Designing a nanobody against an anti-sigma factor antagonist

Target sequence: MATDTAHTRGPTTPAEPGRNVVRVSGEMDLEHAEELRASLRAALTRAPAGSDVVVDLQNSSFCDSSGLNVLLSARLWALERGQNLILAAPSHQMIRILELTEADRLFTYVPGIPG

Starting nanobody, numbered sequentially along the chain: QVQLQESGGGLVQAGGSLRLSCAASGRTSSIEAMGWFRKAPGKEREFVAAILISNGTTYYADSVKGRFAFSRDNAKNTVYLQMNSLKPEDTAVYYCVALALERTGDGGPKYKKYWGQGTQVTVSS

A model of the two together, with the target as the first chain:
Amino acid sequence: MATDTAHTRGPTTPAEPGRNVVRVSGEMDLEHAEELRASLRAALTRAPAGSDVVVDLQNSSFCDSSGLNVLLSARLWALERGQNLILAAPSHQMIRILELTEADRLFTYVPGIPG
Amino acid sequence: QVQLQESGGGLVQAGGSLRLSCAASGRTSSIEAMGWFRKAPGKEREFVAAILISNGTTYYADSVKGRFAFSRDNAKNTVYLQMNSLKPEDTAVYYCVALALERTGDGGPKYKKYWGQGTQVTVSS
């Protein structure tokens, strides 16, 4: 069983979630895939190399194949810059598909972003 | 516990079609998602396609999108993968997978994956 992990607990004072946050409102589907891709690329480009970018999923309860592929592509882009893509508050649907596809190993999850 | 039995593999010429089936038995009411992976010699196992049982949403790897189609029998215990426009690169053992929800004694749900034994698909040029 995974304990609540110490992995994200740094030895230093807590870092606030960065200003590198992409808030997703609505469905991550074919109709919205290109807008999502552009938002993620812009956020990853703005963020310093080696920093994290948070995708806030609290207001997104639906993700189809197009949405999932956009997230996977953004993760590959992030890796090229030494960045991490963090999924905040993923829906139950999202967790199921990430686990089935074994993509859950590719992302860091957090329960949410304060405020 | 869930058991999965694949069928429908075989040898087909490039450009041809095959239809894979995966029949689930056992505690099938606990299944929340089903899917397919494939393993080719010298490559890591890769995701191919999935379906969420609750709403029927399907997912495809980019390499098969537009050529493969996932479907489900109305009996709800069998899923199919229609594979069209097959290429030699699709040659692999195809594995059915099911994600089932299990309840622990302390009330926390957890998912368990069940795998079939695999069915060989060979696409000749």

All structures and binding changes here are computed predictions, not measurements.

Variant 1. Problem: In the starting binder, our first baseline, Gly35 and Ala98 graze target Leu100, and Leu99 rests on target Arg96. Does Gly35Asp+Ala98Glu+Leu99Tyr leave binding better or worse? Solution: Far worse, by prediction. The variant finds no reliable placement on the target. Acids near a hydrophobic leucine may be costly, but the three substitutions cannot be judged separately.

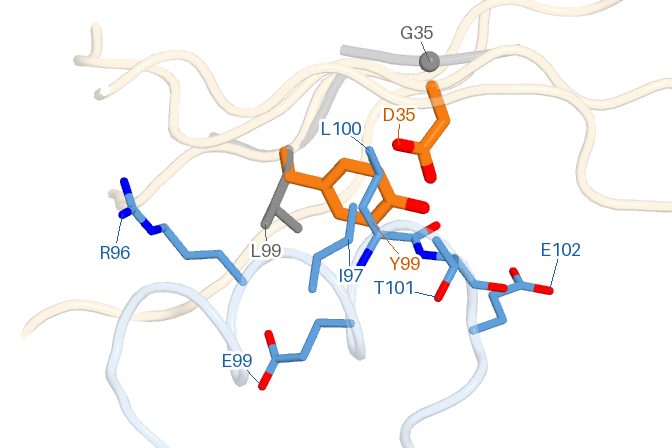
Leu99Tyr and Gly35Asp overlaid on the baseline pose near target Arg96 and Leu100, with old side chains gray, new ones orange and target residues blue. Dashes in these pictures mark polar contacts in a single prediction; a bond that most other predictions lack is treated as absent in the text.

Variant 2. Problem: Binder Leu99, in CDR3, lies against target Arg96. Does Leu99Phe alone make a better binder? Solution: No, a worse one is predicted, again with an uncertain pose. Both aromatic replacements fare poorly, suggesting limited room for a rigid ring.

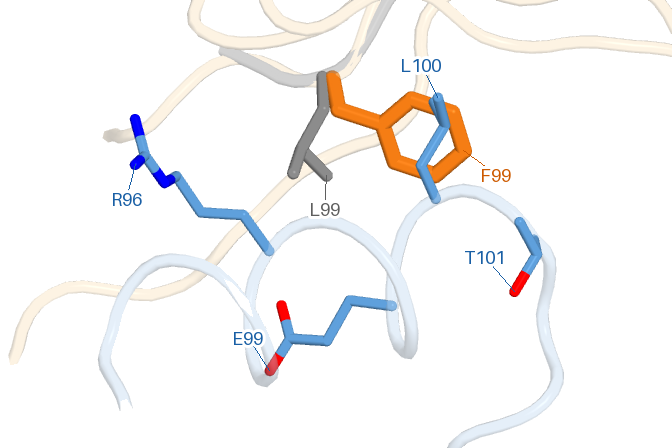
Leu99Phe overlaid on the baseline pose near target Arg96 and Leu100.

Variant 3. Problem: Binder Tyr111, also in CDR3, leans on target Arg96. Is Tyr111Arg worth making? Solution: Probably, yes. A gain in binding is predicted, and this becomes the baseline. The arginine forms a salt bridge with target Glu99, which seems to outweigh having its positive charge close to target Arg96.

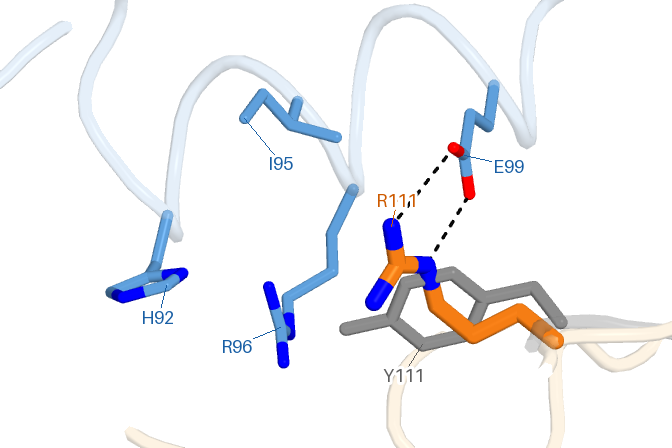
Tyr111Arg with target Arg96 and Glu99.

Variant 4. Problem: Binder Ala33 contacts target Leu100, and binder Thr57 meets target Phe62 and Asp64. Binder Lys113 hydrogen-bonds to the target's Glu99 backbone and pairs with its Glu102, near its Arg105. How does Ala33Gly+Thr57Ile+Lys113Arg compare with the baseline? Solution: Predicted binding is better, and all three carry forward. Gly33 only grazes target Leu100, which loses binder Phe37 and Val97 but gains binder Leu99. Ile57 keeps the same partners with more hydrophobic surface. Arg113 keeps lysine's bonds and adds a salt bridge to target Asp104. Either of these last two changes could help, but neither is isolated.

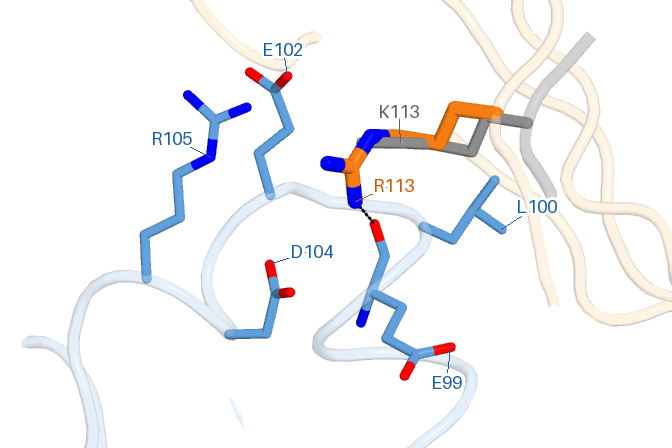
Lys113Arg with target Glu99, Glu102, Asp104 and Arg105.

Variant 5. Problem: In CDR2, binder Leu52 lies against target Arg96 and Ile97, and binder Ile57 against target Phe62 and Asp64. Binder Pro109 has no lasting contact. Does Leu52Ser+Ile57Thr+Pro109Tyr improve the binder? Solution: No, it is predicted to be far worse. Ser52 and Tyr109 make no consistent contact, and Thr57 keeps only target Asp64. Target Arg96 also loses its salt bridge to binder Glu32 and its contact with binder Leu99. Reduced hydrophobic packing in CDR2 is a plausible cause.

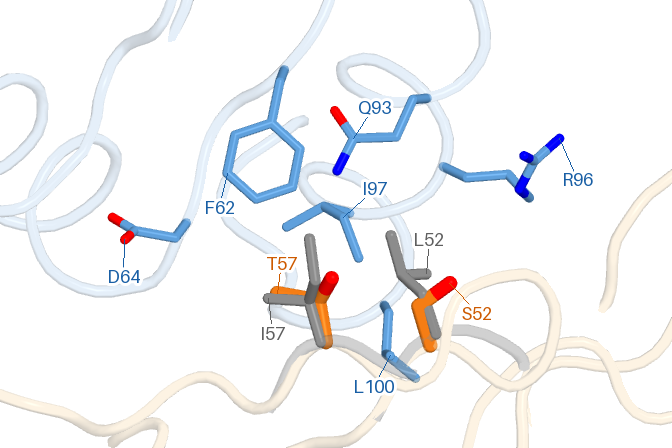
Ile57Thr and Leu52Ser with target Phe62, Asp64, Arg96 and Ile97.

Variant 6. Problem: Binder Arg113 bonds to the target's Glu99 backbone and bridges to its Glu102 and Asp104. Is Arg113Leu worth it? Solution: Probably not; predicted binding falls steeply, and no dependable pose emerges. Leucine offers neither a charge nor a side-chain hydrogen bond, which likely makes it a poor match for this acidic patch.

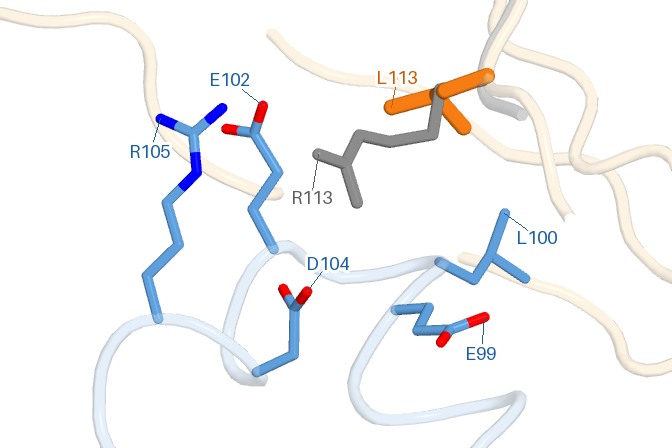
Arg113Leu overlaid on the baseline pose near target Glu99, Glu102 and Asp104.

Variant 7. Problem: Binder Asn55, in CDR2, just brushes target Gln93. Does Asn55Ser leave binding better or worse? Solution: Neither; predicted binding looks about equal, so Asn55 stays. Serine brushes the same residue, and exchanging small polar groups at such a loose contact probably matters little.

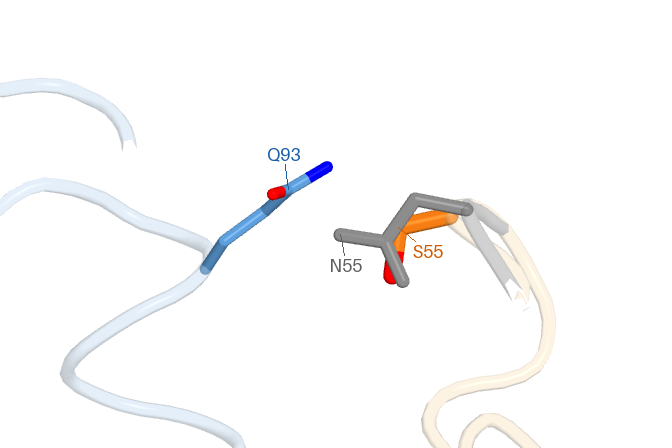
Asn55Ser with target Gln93.

Variant 8. Problem: Binder Ile51 and Thr58 lightly touch target Leu100 and Ser65, respectively. Binder Tyr59 nestles among target Cys63, Asp64, Ser65, Leu68 and Ile97, hydrogen-bonding to the target's Cys63 backbone and Gln93. Does Ile51Ser+Thr58Tyr+Tyr59Arg make a better binder? Solution: No, a much worse one is predicted. Ser51 and Tyr58 remain marginal, while Arg59 only skims target Leu68, Leu72 and Thr101. Losing the tyrosine's snug fit and hydrogen bonds is the likeliest cause, though the other substitutions may contribute.

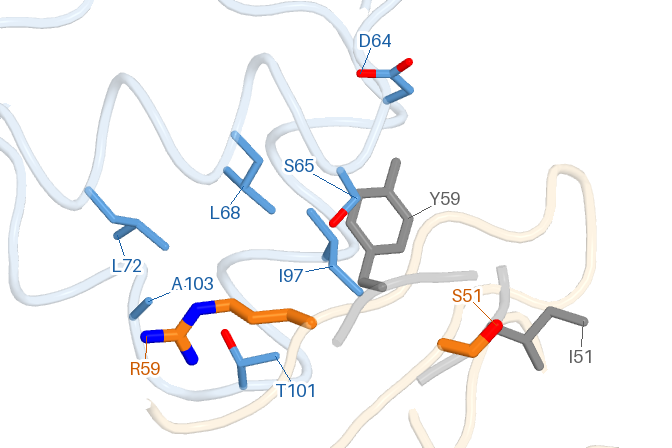
Tyr59Arg and Ile51Ser with target Asp64, Ser65, Leu68, Leu72, Ile97 and Thr101.

Variant 9. Problem: Binder Met34, in CDR1, makes only glancing contact with target Leu100. Is Met34Tyr worthwhile? Solution: Not for binding; no real change is expected, and Met34 stays. Tyrosine is just as peripheral, perhaps because this position usually points into a nanobody's core.

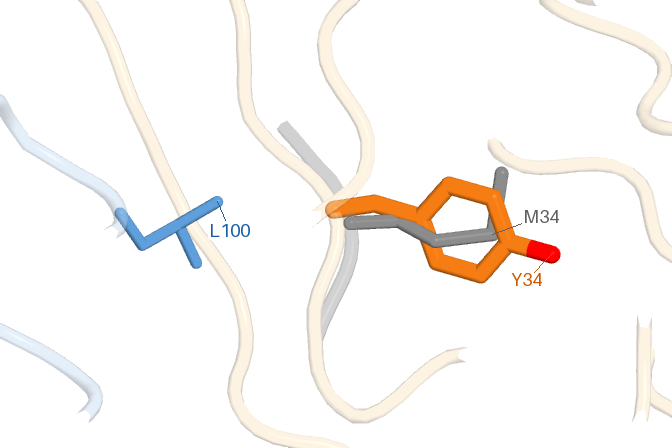
Met34Tyr with target Leu100.

Variant 10. Problem: Binder Ala50 sits against target Leu100, which binder Met34 and Val97 only graze. Is binding better or worse with Met34Phe+Ala50Ser+Val97Ile? Solution: Worse, according to the prediction. Phe34 stays peripheral, Ser50 keeps its contact, and Ile97 now presses on target Leu100. The contacts do not explain the decline, although a hydroxyl beside that leucine could be unfavorable.

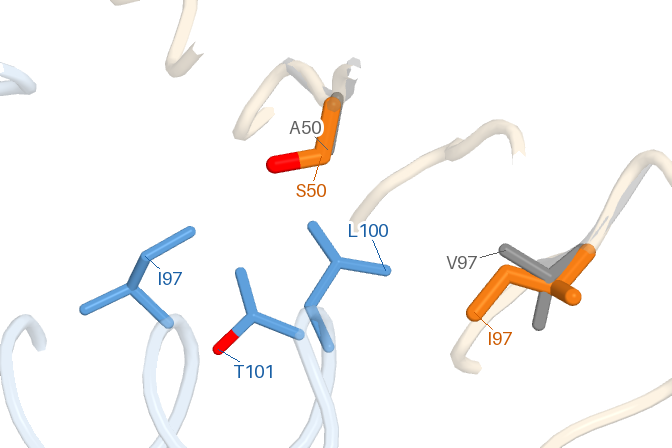
Ala50Ser and Val97Ile with target Ile97, Leu100 and Thr101.

Variant 11. Problem: Binder Val97, in CDR3, falls just short of firm contact with target Leu100. Does Val97Leu improve the binder? Solution: Yes, it is predicted to, and it joins the baseline. Leu97 settles against target Leu100, as does binder Leu52, which leaves target Ile97. Binder Leu99 loses target Arg96, and binder Arg113 loses its salt bridge to target Glu102. Better burial of target Leu100 plausibly outweighs these losses. Isoleucine also reached it in variant 10, where either its shape or the accompanying substitutions may have cancelled the benefit.

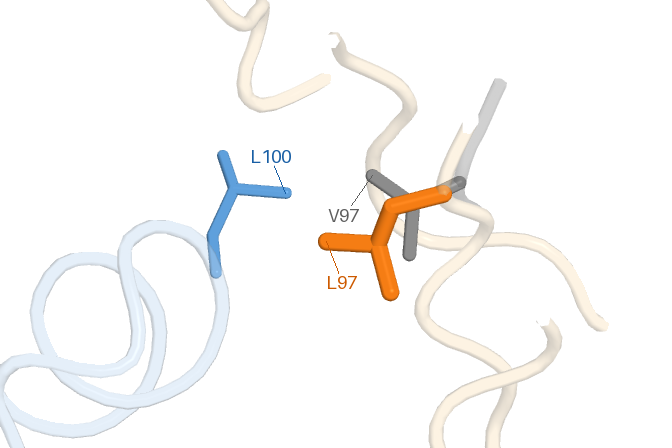
Val97Leu with target Leu100.

Variant 12. Problem: Binder Leu52 now spans target Arg96 and Leu100. Is Leu52Met worth making? Solution: Not for binding, which is expected to stay about the same, so Leu52 remains. Methionine keeps both contacts and adds target Ile97. Either medium-sized hydrophobic side chain seems adequate here.

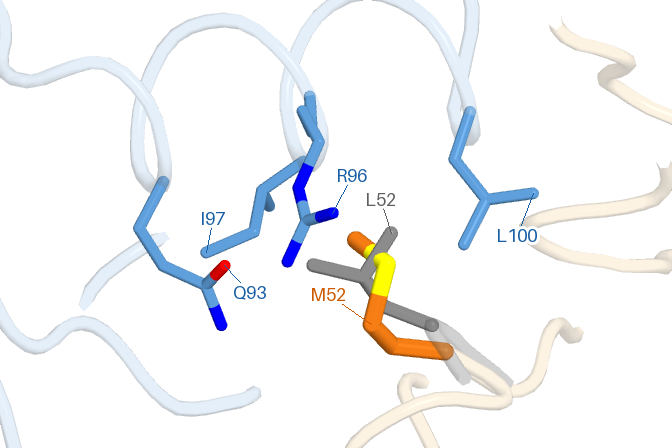
Leu52Met with target Arg96, Ile97 and Leu100.

Variant 13. Problem: Binder Ser54 has no lasting contact, and binder Thr58 skims target Ser65. Binder Tyr59 bonds to the target's Cys63 backbone and fits against its Asp64, Ser65, Leu68 and Ile97. Does Ser54Ala+Thr58Asn+Tyr59His strengthen or weaken binding? Solution: It weakens predicted binding greatly. Ala54 and Asn58 add no firm contact. His59 bonds to the target's Ser65 backbone instead and loses target Leu68, while binder Arg111 loses its salt bridge to target Glu99. Histidine may be too short and polar to replace tyrosine, though it is not tested alone.

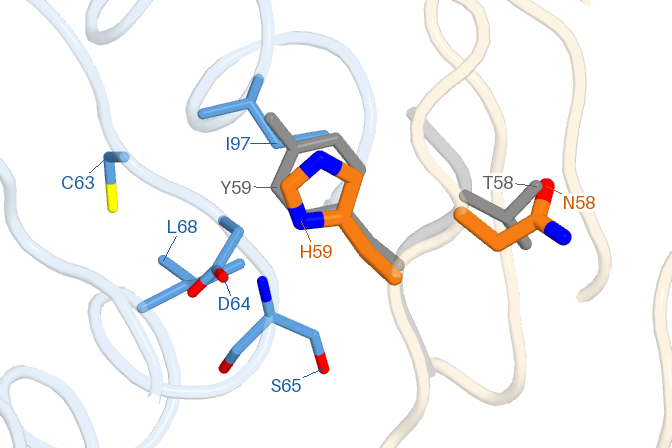
Tyr59His and Thr58Asn with target Cys63, Ser65, Leu68 and Ile97.

Variant 14. Problem: Binder Glu32, in CDR1, now only brushes target Arg96. Does Glu32Leu make a better binder? Solution: No, the prediction is worse. Target Arg96 gains contact with binder Leu32 and Leu99 but parts from binder Arg111, and binder Leu52 picks up target Gln93 and Ile97. The added packing does not account for the result. Perhaps glutamate usefully offsets the nearby positive charges even without a salt bridge.

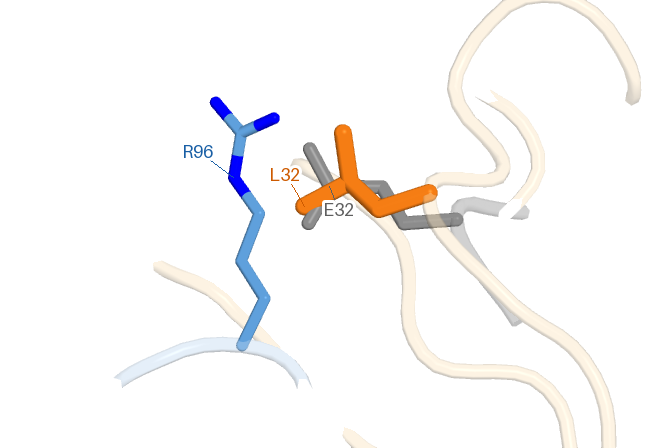
Glu32Leu with target Arg96.

Variant 15. Problem: Binder Arg113 bonds to the target's Glu99 backbone, lies along its Glu102 and pairs with its Asp104. Is Arg113Tyr worth it? Solution: Probably not; binding is predicted to fall. Tyrosine keeps the backbone hydrogen bond and leans on target Glu99, but gives up target Glu102 and Asp104. The retained bond may explain why the drop is smaller than with leucine, and the missing charge why there is still a drop.

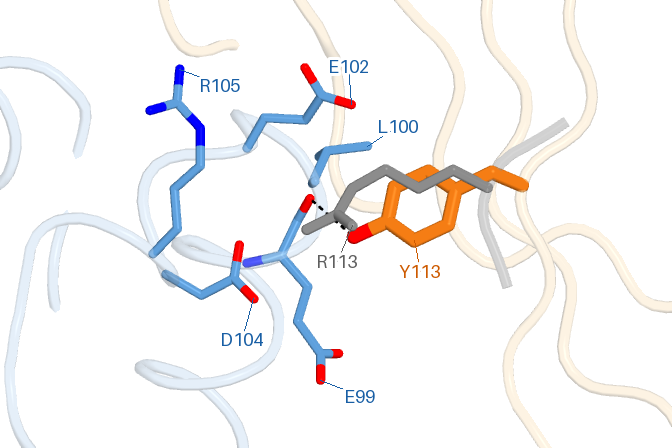
Arg113Tyr with target Glu99, Glu102 and Asp104.

Variant 16. Problem: Binder Met34 grazes target Leu100, while binder Arg111 and Arg113 form salt bridges with target Glu99 and Asp104, respectively. Where does Met34Phe+Arg111Lys+Arg113Asn leave binding? Solution: Far worse, by prediction. Phe34 stays marginal, Lys111 touches target Glu99 without a salt bridge, and Asn113 holds no lasting contact. Lost charge pairing probably drives the decline, but the blame cannot be divided.

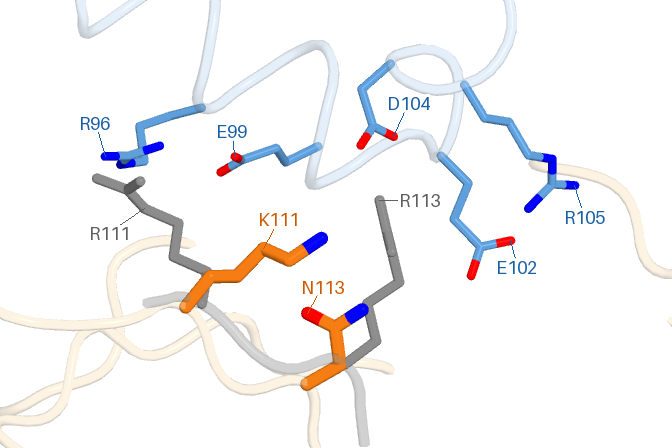
Arg111Lys and Arg113Asn with target Arg96, Glu99, Glu102 and Asp104.

The best design is variant 11, which carries Ala33Gly+Thr57Ile+Val97Leu+Tyr111Arg+Lys113Arg. It is predicted to bind far better than the starting nanobody, with a confidently modelled interface.

Final sequence: QVQLQESGGGLVQAGGSLRLSCAASGRTSSIEGMGWFRKAPGKEREFVAAILISNGITYYADSVKGRFAFSRDNAKNTVYLQMNSLKPEDTAVYYCLALALERTGDGGPKRKRYWGQGTQVTVSS

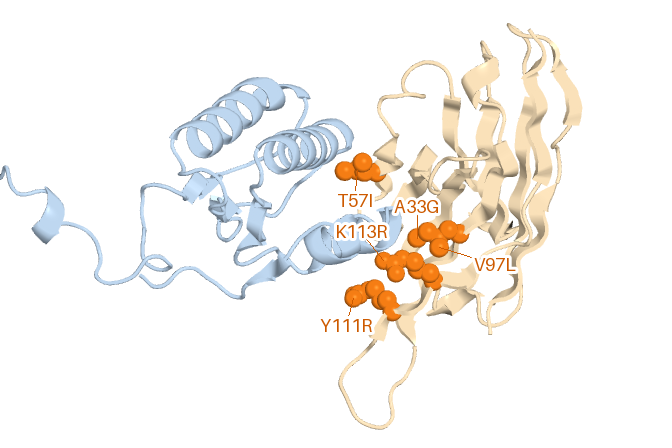
The whole final complex, with the target pale blue, the binder pale orange and side chains that differ from the start as orange spheres.

What does this target want? The predictions favor hydrophobic cover for its helical Leu100, supplied by binder Ala50, Leu52, Leu97 and Leu99. Leucine improves on valine at binder position 97, and methionine serves about as well as leucine at 52. They also favor binder Tyr59, which fits against target Leu68 and Ile97 while bonding to the target's Cys63 backbone, and Ile57 beside target Phe62, though neither position is tested alone.

At the target's acidic patch, the predictions favor long, positive side chains: binder Arg111 for target Glu99, and binder Arg113 for target Asp104 and the Glu99 backbone. The binder's framework contributes too, although it is never varied. Its Phe37, Arg45, Phe47 and Trp115 surround target Thr101 and Glu102, while its Tyr60 and Asp62 hydrogen-bond to target Asn69.

On the binder, the predictions argue against aromatic rings at 99, uncharged residues at 113 and trading Glu32 for leucine. Less certainly, they disfavor replacing Tyr59, putting acids or small polar residues around target Leu100, and shrinking Leu52 and Ile57 together. The peripheral substitutions Met34Tyr and Asn55Ser offer no predicted gain.